# A nanobody against a Yersinia proxima YhcH/YjgK/YiaL family protein

The target, a YhcH/YjgK/YiaL family protein from Yersinia proxima: MIVSSLASINEHPEMNTGLQQCIARILSFDLIHLAPGSYPIEGEMLSFKIMDRQLTAPEDKQFEVHRQYIDIHIPLNTNEAIGYSLQNSNMALSSPFDNQNDIGFSDSEQSSSWLILSPGDMAIIFPQEWHKPACTLLSSQLLRKVVAKIHRSYLLK

The starting nanobody, numbered sequentially along its chain: QVQLQESGGGLVQPGGSLRLSCAASGLTVNKNNMGWFRQAPGKEREFVAMIFWGPDVTDYADSVKGRFTISRDNGKNTVYLQMDSLKPEDTAVYYCAATRGFPLRWRRPKTYNSWGQGTQVTVSS

Predicted complex (target, then binder):
Amino acid sequence: MIVSSLASINEHPEMNTGLQQCIARILSFDLIHLAPGSYPIEGEMLSFKIMDRQLTAPEDKQFEVHRQYIDIHIPLNTNEAIGYSLQNSNMALSSPFDNQNDIGFSDSEQSSSWLILSPGDMAIIFPQEWHKPACTLLSSQLLRKVVAKIHRSYLLK
Amino acid sequence: QVQLQESGGGLVQPGGSLRLSCAASGLTVNKNNMGWFRQAPGKEREFVAMIFWGPDVTDYADSVKGRFTISRDNGKNTVYLQMDSLKPEDTAVYYCAATRGFPLRWRRPKTYNSWGQGTQVTVSS
């Protein structure tokens, strides 16, 4: 998991070069002004979507996990709370993993680990990292966000 | 309730062109991700092209990129596949398909929950 921002992501030369190049391609788009929708960059290997999500209390959401794709979450208009757990032994799937959508869910009680992202901050979430996005600890608001997807094999070529 | 009706298939010589149409009813083509798939005899159904809902962003299979163009006419509630520079390996039944939301694996047939009956395209000398 890497936490950064649109303004500072280029200040990390120690990051994997393939990942830096994928991020640079995503950021070449005018993300703030694009309409909601899906935006493939390299077929299913590299894409992003711009979506609206109603923020909810953490108890109204499940933890989710991916196996094949790296997520990049970027709130655009308001703060987003993302719960996370990096101790995978504490998490159990509540249903069979969905290979079609590369997603699993857990109803397990979370640790108190949280990211509070301001508009233009970003969280890079690797496969196996449990996270609970689109939360608020305050009043519910309509969040506009970017969710980018990078297939892990795209970085290993 | 949902119906997708393909048309425009036929026999064409190599290097020729065809335009396929997919007329939709029971759904709105500008609120759905609309795709074209094809199936040759003895093979699995494979991705050809897609146009996403919203800003008309597209994706193409590598084998057709630069030769095929997907487009949408919201007024006619119809999706098109313009096929140029046709090759014998393009011979297949072509299917129109639809799904909503933000698919991750939009090149996979299982992602789509609405399908047309198909139209035959045959490319031979």
């Amino acid at each position: 998991m890497i936490v950064s921002s649109l303004a500072s992501i280029n200040e990390h030369p120690e990051m994997n070069t393939g990942l830096q190049q994928c991020i640079a391609r995503i950021l070449s788009f005018d993300l703030i002004h694009l309409a909601p929708g899906s935006y493939p960059i390299e077929g299913e290997m590299l894409s992003f979507k711009i979506m609206d999500r109603q923020l909810t209390a953490p108890e109204d959401k499940q933890f989710e996990v991916h196996r094949q794709y790296i997520d990049i979450h970027i709130p655009l208009n308001t703060n987003e709370a993302i719960g996370y757990s990096l101790q995978n032994s504490n998490m159990a799937l509540s249903s069979p993993f969905d290979n079609q959508n590369d997603i699993g869910f857990s109803d397990s009680e979370q640790s108190s680990s949280w990211l509070i992202l301001s508009p233009g901050d970003m969280a890079i979430i690797f496969p196996q990292e449990w996270h609970k996005p689109a939360c608020t600890l305050l009043s519910s608001q309509l969040l506009r966000k970017v969710v980018a997807k990078i297939h892990r094999s795209y970085l290993l070529k | 309730q949902v119906q997708l009706q393909e048309s425009g298939g036929g026999l064409v010589q190599p290097g020729g062109s065809l335009r396929l149409s997919c007329a939709a009813s029971g759904l709105t083509v500008n609120k759905n991700n609309m795709g074209w798939f094809r199936q040759a005899p003895g093979k699995e159904r494979e991705f050809v092209a897609m146009i996403f809902w919203g800003p008309d962003v597209t994706d193409y299979a590598d084998s057709v990129k630069g030769r095929f163009t997907i487009s949408r006419d919201n007024g006619k509630n119809t999706v098109y596949l313009q096929m140029d520079s046709l090759k014998p390996e393009d011979t297949a039944v072509y299917y129109c398909a639809a799904t909503r939301g933000f698919p991750l694996r939009w090149r996979r047939p299982k992602t789509y929950n609405s399908w047309g009956q198909g139209t035959q395209v045959t490319v031979s000398s």

All structures and binding effects described here are inferred by computation rather than observed.

## The CDR3 loop

Does predicted binding survive R107N intact? No, it weakens sharply. In the parent, the best design so far, the binder's Arg107 rests against the target's Glu44 and forms a backbone hydrogen bond with it. With asparagine, no reliable binding arrangement emerges. A long, positive side chain may suit this acidic neighbour, and arginine stays.

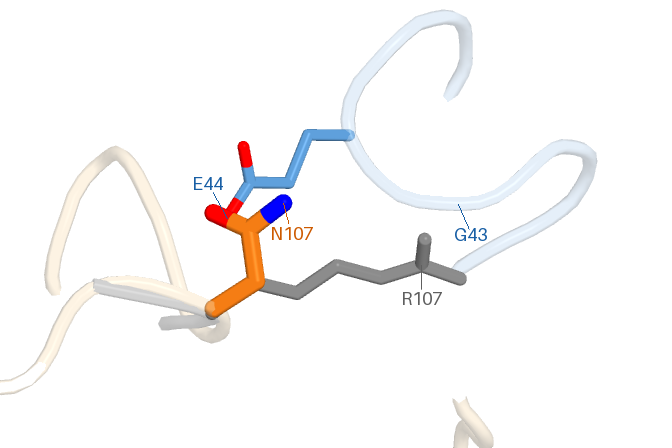
R107N laid onto the parent's pose near Gly43 and Glu44, with the old side chain gray, the new one orange and target residues blue. These views use one predicted model apiece and draw its polar contacts as dashes; a bond that most other predictions lack is treated as absent in the text.

With L104N, is the binder expected to become less sticky? Yes, much less. Leu104 nestles against the target's Tyr69, Asn101 and Lys149, whereas the variant cannot be placed with confidence. An aromatic ring and a lysine's carbon stem offer greasy surfaces, which probably favor leucine over a polar amide.

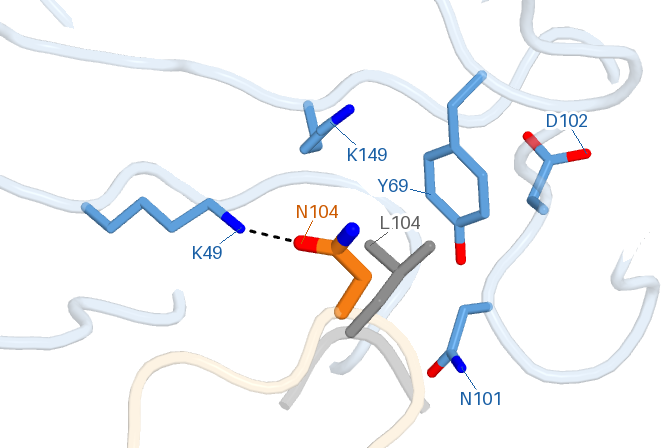
L104N with the target's Tyr69, Asn101 and Lys149.

Judge T111G: does computed binding drop? Yes, steeply. The binder's Thr111 hydrogen bonds to the target's Gln100, and glycine leaves the complex uncertain. Losing the hydroxyl, loosening the loop, or both could be responsible.

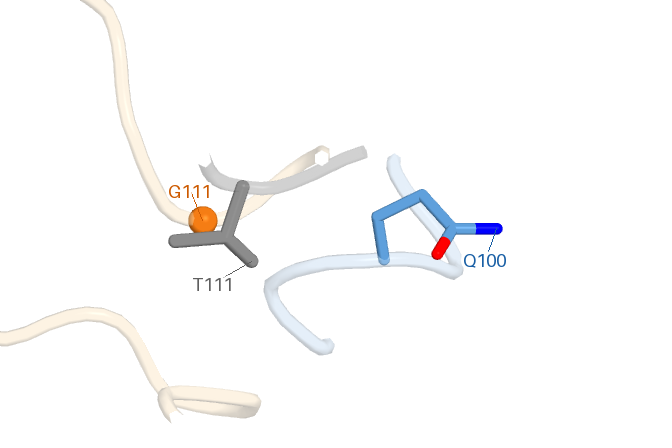
T111G beside the target's Gln100.

Does modelled binding come through F102G unharmed? No, it suffers badly. The binder's Phe102 lies across the target's Gly37, Lys49 and Met51, and without its ring there is no dependable fit. Glycine presumably leaves this stretch of strand surface uncovered.

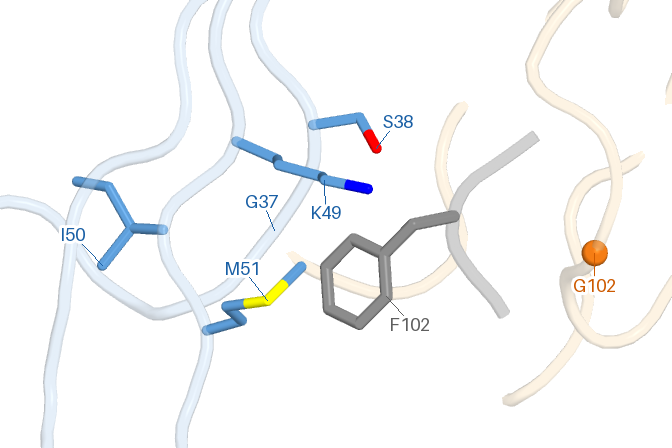
F102G laid onto the parent's pose, with the target's Gly37, Lys49 and Met51.

Does R107G make the binder less sticky in the prediction? Yes, far less. Arginine's contact with the target's Glu44 gives way to an unsettled complex. Glycine can still form backbone hydrogen bonds, so the side chain, or the loop shape it supports, seems to matter. The starting design remains the parent.

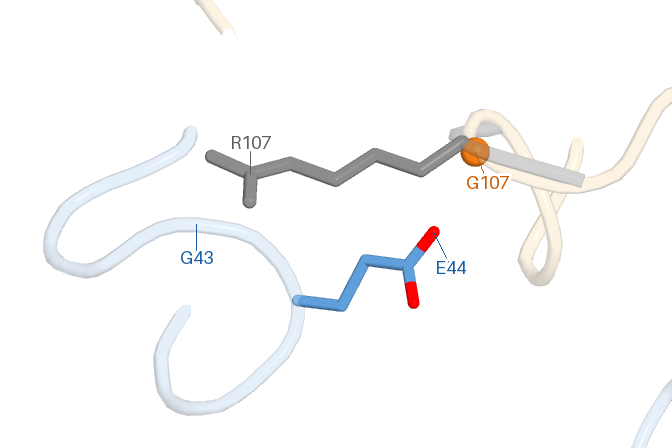
R107G laid onto the parent's pose, by the target's Gly43 and Glu44.

Consider F102Y: does predicted binding fall? No, it climbs. Tyr102 covers the target's Gly37, Lys49 and Met51 just as phenylalanine does. The substitution keeps the ring and adds a hydroxyl, though the unchanged contacts do not explain the gain. This variant becomes the parent.

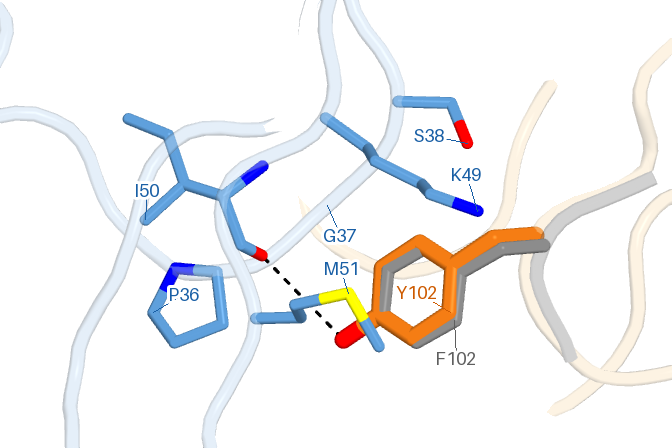
F102Y with the target's Gly37, Lys49, Ile50 and Met51.

## CDR2 and the strand around the target's Tyr39

Does computed binding survive V57L? Yes, essentially intact. The binder's Val57 sits against the target's Tyr39 and Pro40, and leucine reaches the same residues. Extra hydrocarbon apparently adds little, so the parent keeps valine.

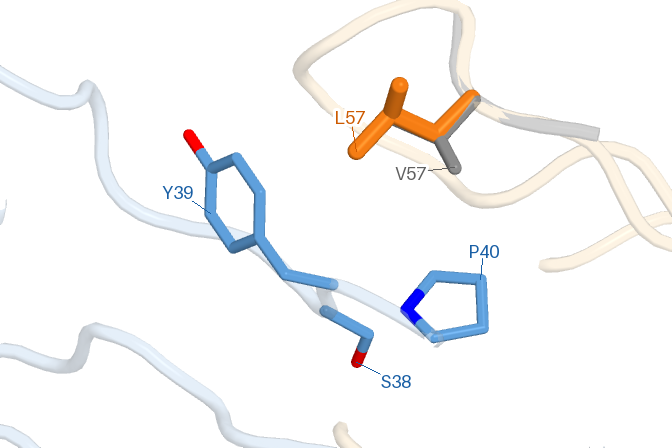
V57L alongside the target's Ser38, Tyr39 and Pro40.

With P55S, should we expect a less sticky binder? Yes, by a wide margin. The binder's Pro55 leans on the target's Tyr39, while the serine variant finds no convincing placement. Proline stacks well on aromatic rings and restrains the backbone, and serine plausibly gives up both advantages.

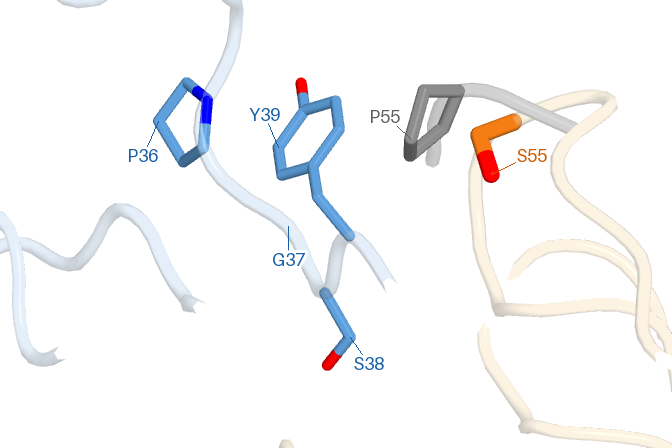
P55S laid onto the parent's pose, near the target's Ser38 and Tyr39.

Judge V57T: does modelled binding drop? No, it climbs greatly. Like valine, Thr57 touches the target's Tyr39, but it trades the Pro40 contact for a hydrogen bond to the backbone of Ser38. Threonine is nearly valine's shape with a hydroxyl replacing a methyl, so it probably supplies a polar partner for the strand without disturbing the fit.

This step gives the new parent, carrying F102Y + V57T. In its model, the binder's Tyr102 also hydrogen bonds to the backbone of the target's Ile50.

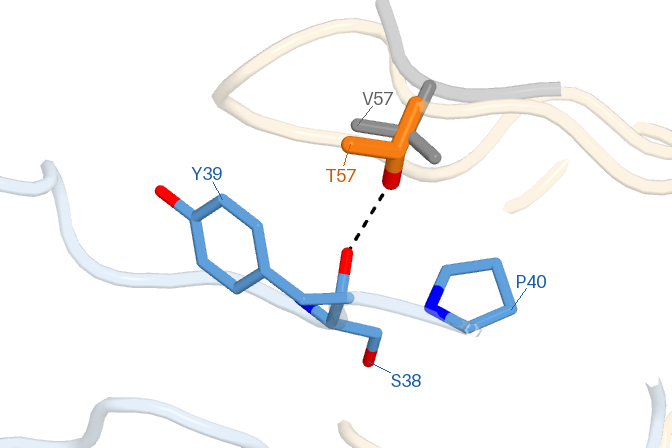
V57T with the target's Ser38, Tyr39 and Pro40.

## The strand surface from the target's Gly37 to Met51

Does predicted binding withstand Y102L? No, it weakens greatly. The binder's Leu102 still meets the target's Lys49 and Met51, but loses tyrosine's contact with Gly37 and its hydrogen bond to Ile50. Taken with the glycine and phenylalanine results, this suggests that the site wants a broad, flat ring, preferably with a hydroxyl. Tyrosine stays.

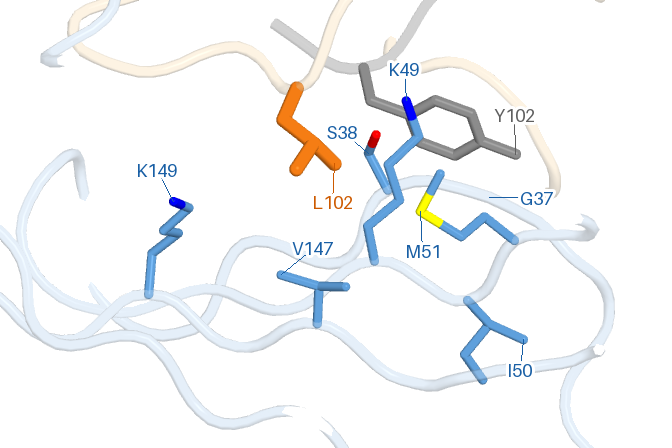
Y102L among the target's Gly37, Lys49, Ile50 and Met51.

Is the T57Y variant computed to be less sticky? Yes, much less. The binder's Tyr57 touches the target's Tyr39 and Pro40, as valine and leucine do, but lacks threonine's bond to Ser38. The bond from the binder's Tyr102 to the target's Ile50 disappears too. A hydroxyl seems useful at position 57 only when held close to the main chain, and threonine is retained.

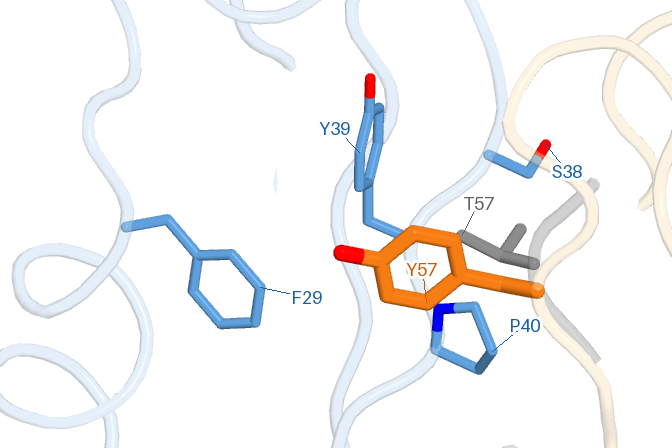
T57Y with the target's Ser38, Tyr39 and Pro40.

Take F52S: does predicted binding decline? Yes, severely. The binder's Phe52 lies on the target's Ser38 and Pro40, whereas serine merely grazes Ser28, elsewhere on the target. The binder's Trp53 also leaves Pro36 and Gly37, and its Tyr102 loses the bond to Ile50. Such widespread change suggests that the phenyl ring helps set the orientation of the whole nanobody.

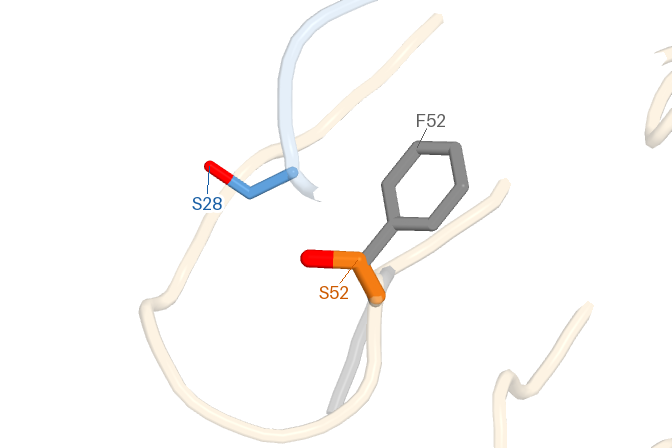
F52S near the target's Ser28, with the old binder laid onto the new pose.

Does modelled binding survive W53T? Yes, at about the same level. The binder's Trp53 covers the target's Pro36 and Gly37, while threonine only brushes Gly37. The Tyr102 bond to the target's Ile50 is lost, but the binder's Asp59 gains a contact with Pro40, which may compensate. Neither the large ring nor that bond appears indispensable. With no clear gain, the parent keeps tryptophan.

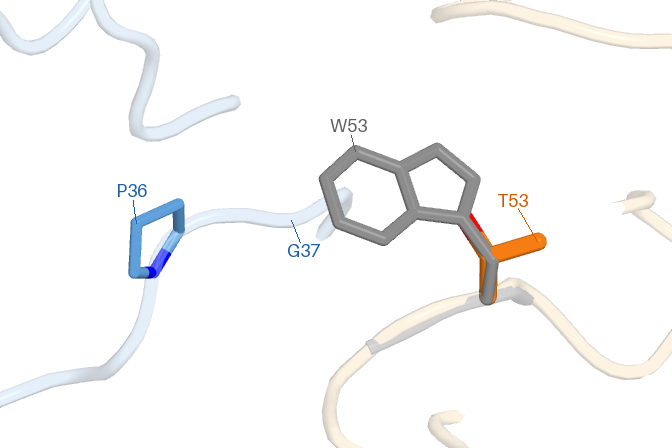
W53T beside the target's Pro36 and Gly37.

## Contacts with the target's Gln100, Glu44 and Tyr39

With R105M, is the binder predicted to lose stickiness? Yes, a great deal. In the parent, Arg105 lies against the target's Tyr69 and Gln100, and with methionine the docking becomes unreliable. Methionine offers length but lacks the flat, charged tip that probably suits an aromatic ring and a polar amide.

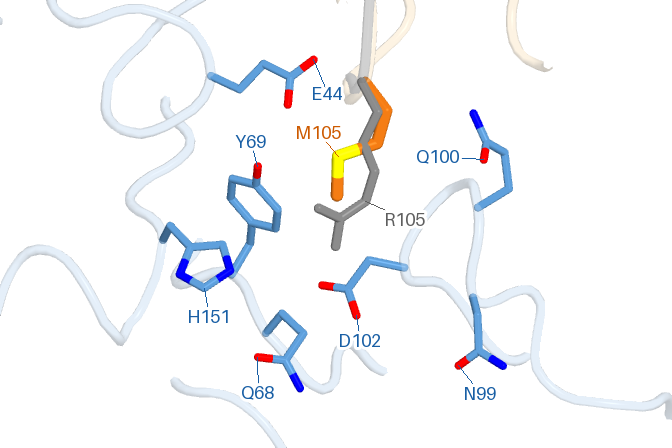
R105M laid onto the parent's pose, near the target's Tyr69 and Gln100.

Judge R107K: does computed binding drop? Yes, heavily. Lysine preserves the positive charge that arginine holds beside the target's Glu44, yet no trustworthy complex results. Since asparagine, glycine and lysine all fare poorly, charge alone seems insufficient. Arginine's shape or hydrogen-bonding capacity may matter, though the contacts do not settle why.

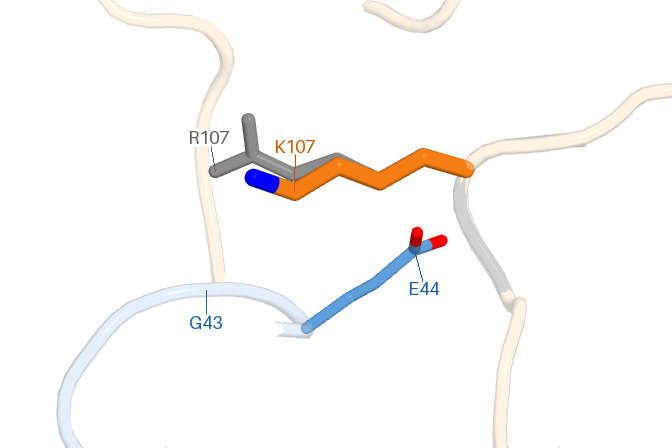
R107K laid onto the parent's pose, next to the target's Gly43 and Glu44.

Does predicted binding stay intact after W106R? No, it is far weaker. The binder's Trp106 spreads over the target's Pro40, Gly43, Glu44 and Ser47, with a backbone hydrogen bond to Glu44. The arginine variant has no well-defined position on the target. Even with an acidic residue nearby, a flexible positive chain seems a poor replacement for the broad indole ring.

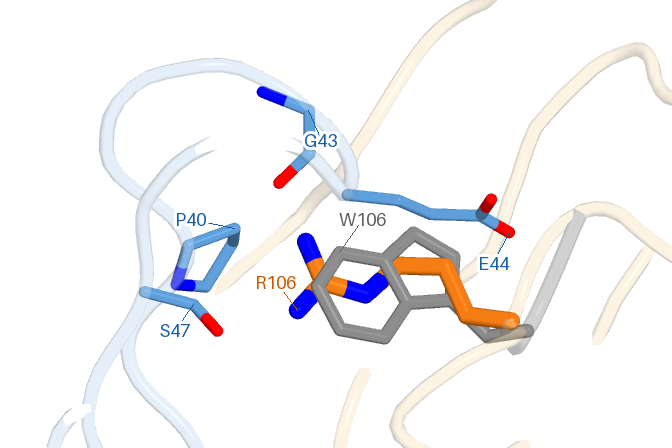
W106R laid onto the parent's pose, with the target's Pro40, Gly43, Glu44 and Ser47.

Does P55Y leave the binder less sticky in the model? Yes, far less. Proline's contact with the target's Tyr39 is replaced by one between the new tyrosine and the target's Ala35. With both small serine and large tyrosine disfavored, proline's compact, rigid ring is probably what suits this position.

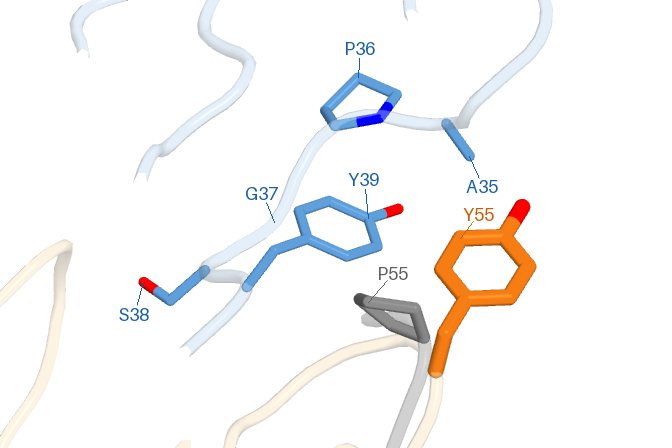
P55Y with the target's Ala35 and Tyr39.

## The interface as a whole

The best design carries F102Y + V57T. It is predicted to bind far better than the starting nanobody, and its interface is modelled with confidence.

Its sequence: QVQLQESGGGLVQPGGSLRLSCAASGLTVNKNNMGWFRQAPGKEREFVAMIFWGPDTTDYADSVKGRFTISRDNGKNTVYLQMDSLKPEDTAVYYCAATRGYPLRWRRPKTYNSWGQGTQVTVSS

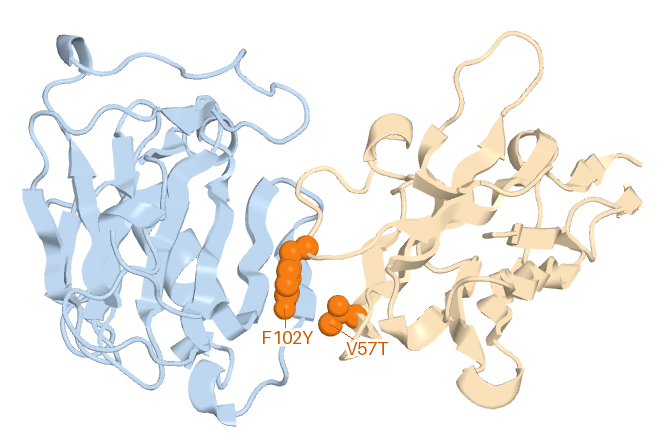
The final complex, with the target pale blue, the binder pale orange and the side chains that differ from the start as orange spheres.

Along the target's strands, the predictions favor close-fitting rings together with hydroxyls that can reach the backbone. In CDR2, that means Phe52 on the target's Ser38 and Pro40, Pro55 on Tyr39, and a small, polar Thr57 bonding to Ser38. Position 53 is more forgiving, accepting threonine about as well as tryptophan. In CDR3, binder position 102 wants an aromatic ring over the target's Gly37, Lys49 and Met51, with tyrosine preferred.

Elsewhere in CDR3, the predictions favor hydrophobic Leu104 against the target's Tyr69 and Lys149, and broad Trp106 between Pro40 and Ser47. They also favor Arg107 beside the target's Glu44, with Arg105 and hydrogen-bonding Thr111 at Gln100. The binder's Arg108 touches that glutamine too, but its importance is untested.

The predictions argue against removing the rings at binder positions 52, 55, 102 and 106, putting bulky tyrosine at 55 or 57, making 104 polar, or introducing glycine at the CDR3 contacts. They also warn against assuming that a similar residue will serve: neither methionine at 105 nor lysine at 107 is expected to stand in for arginine.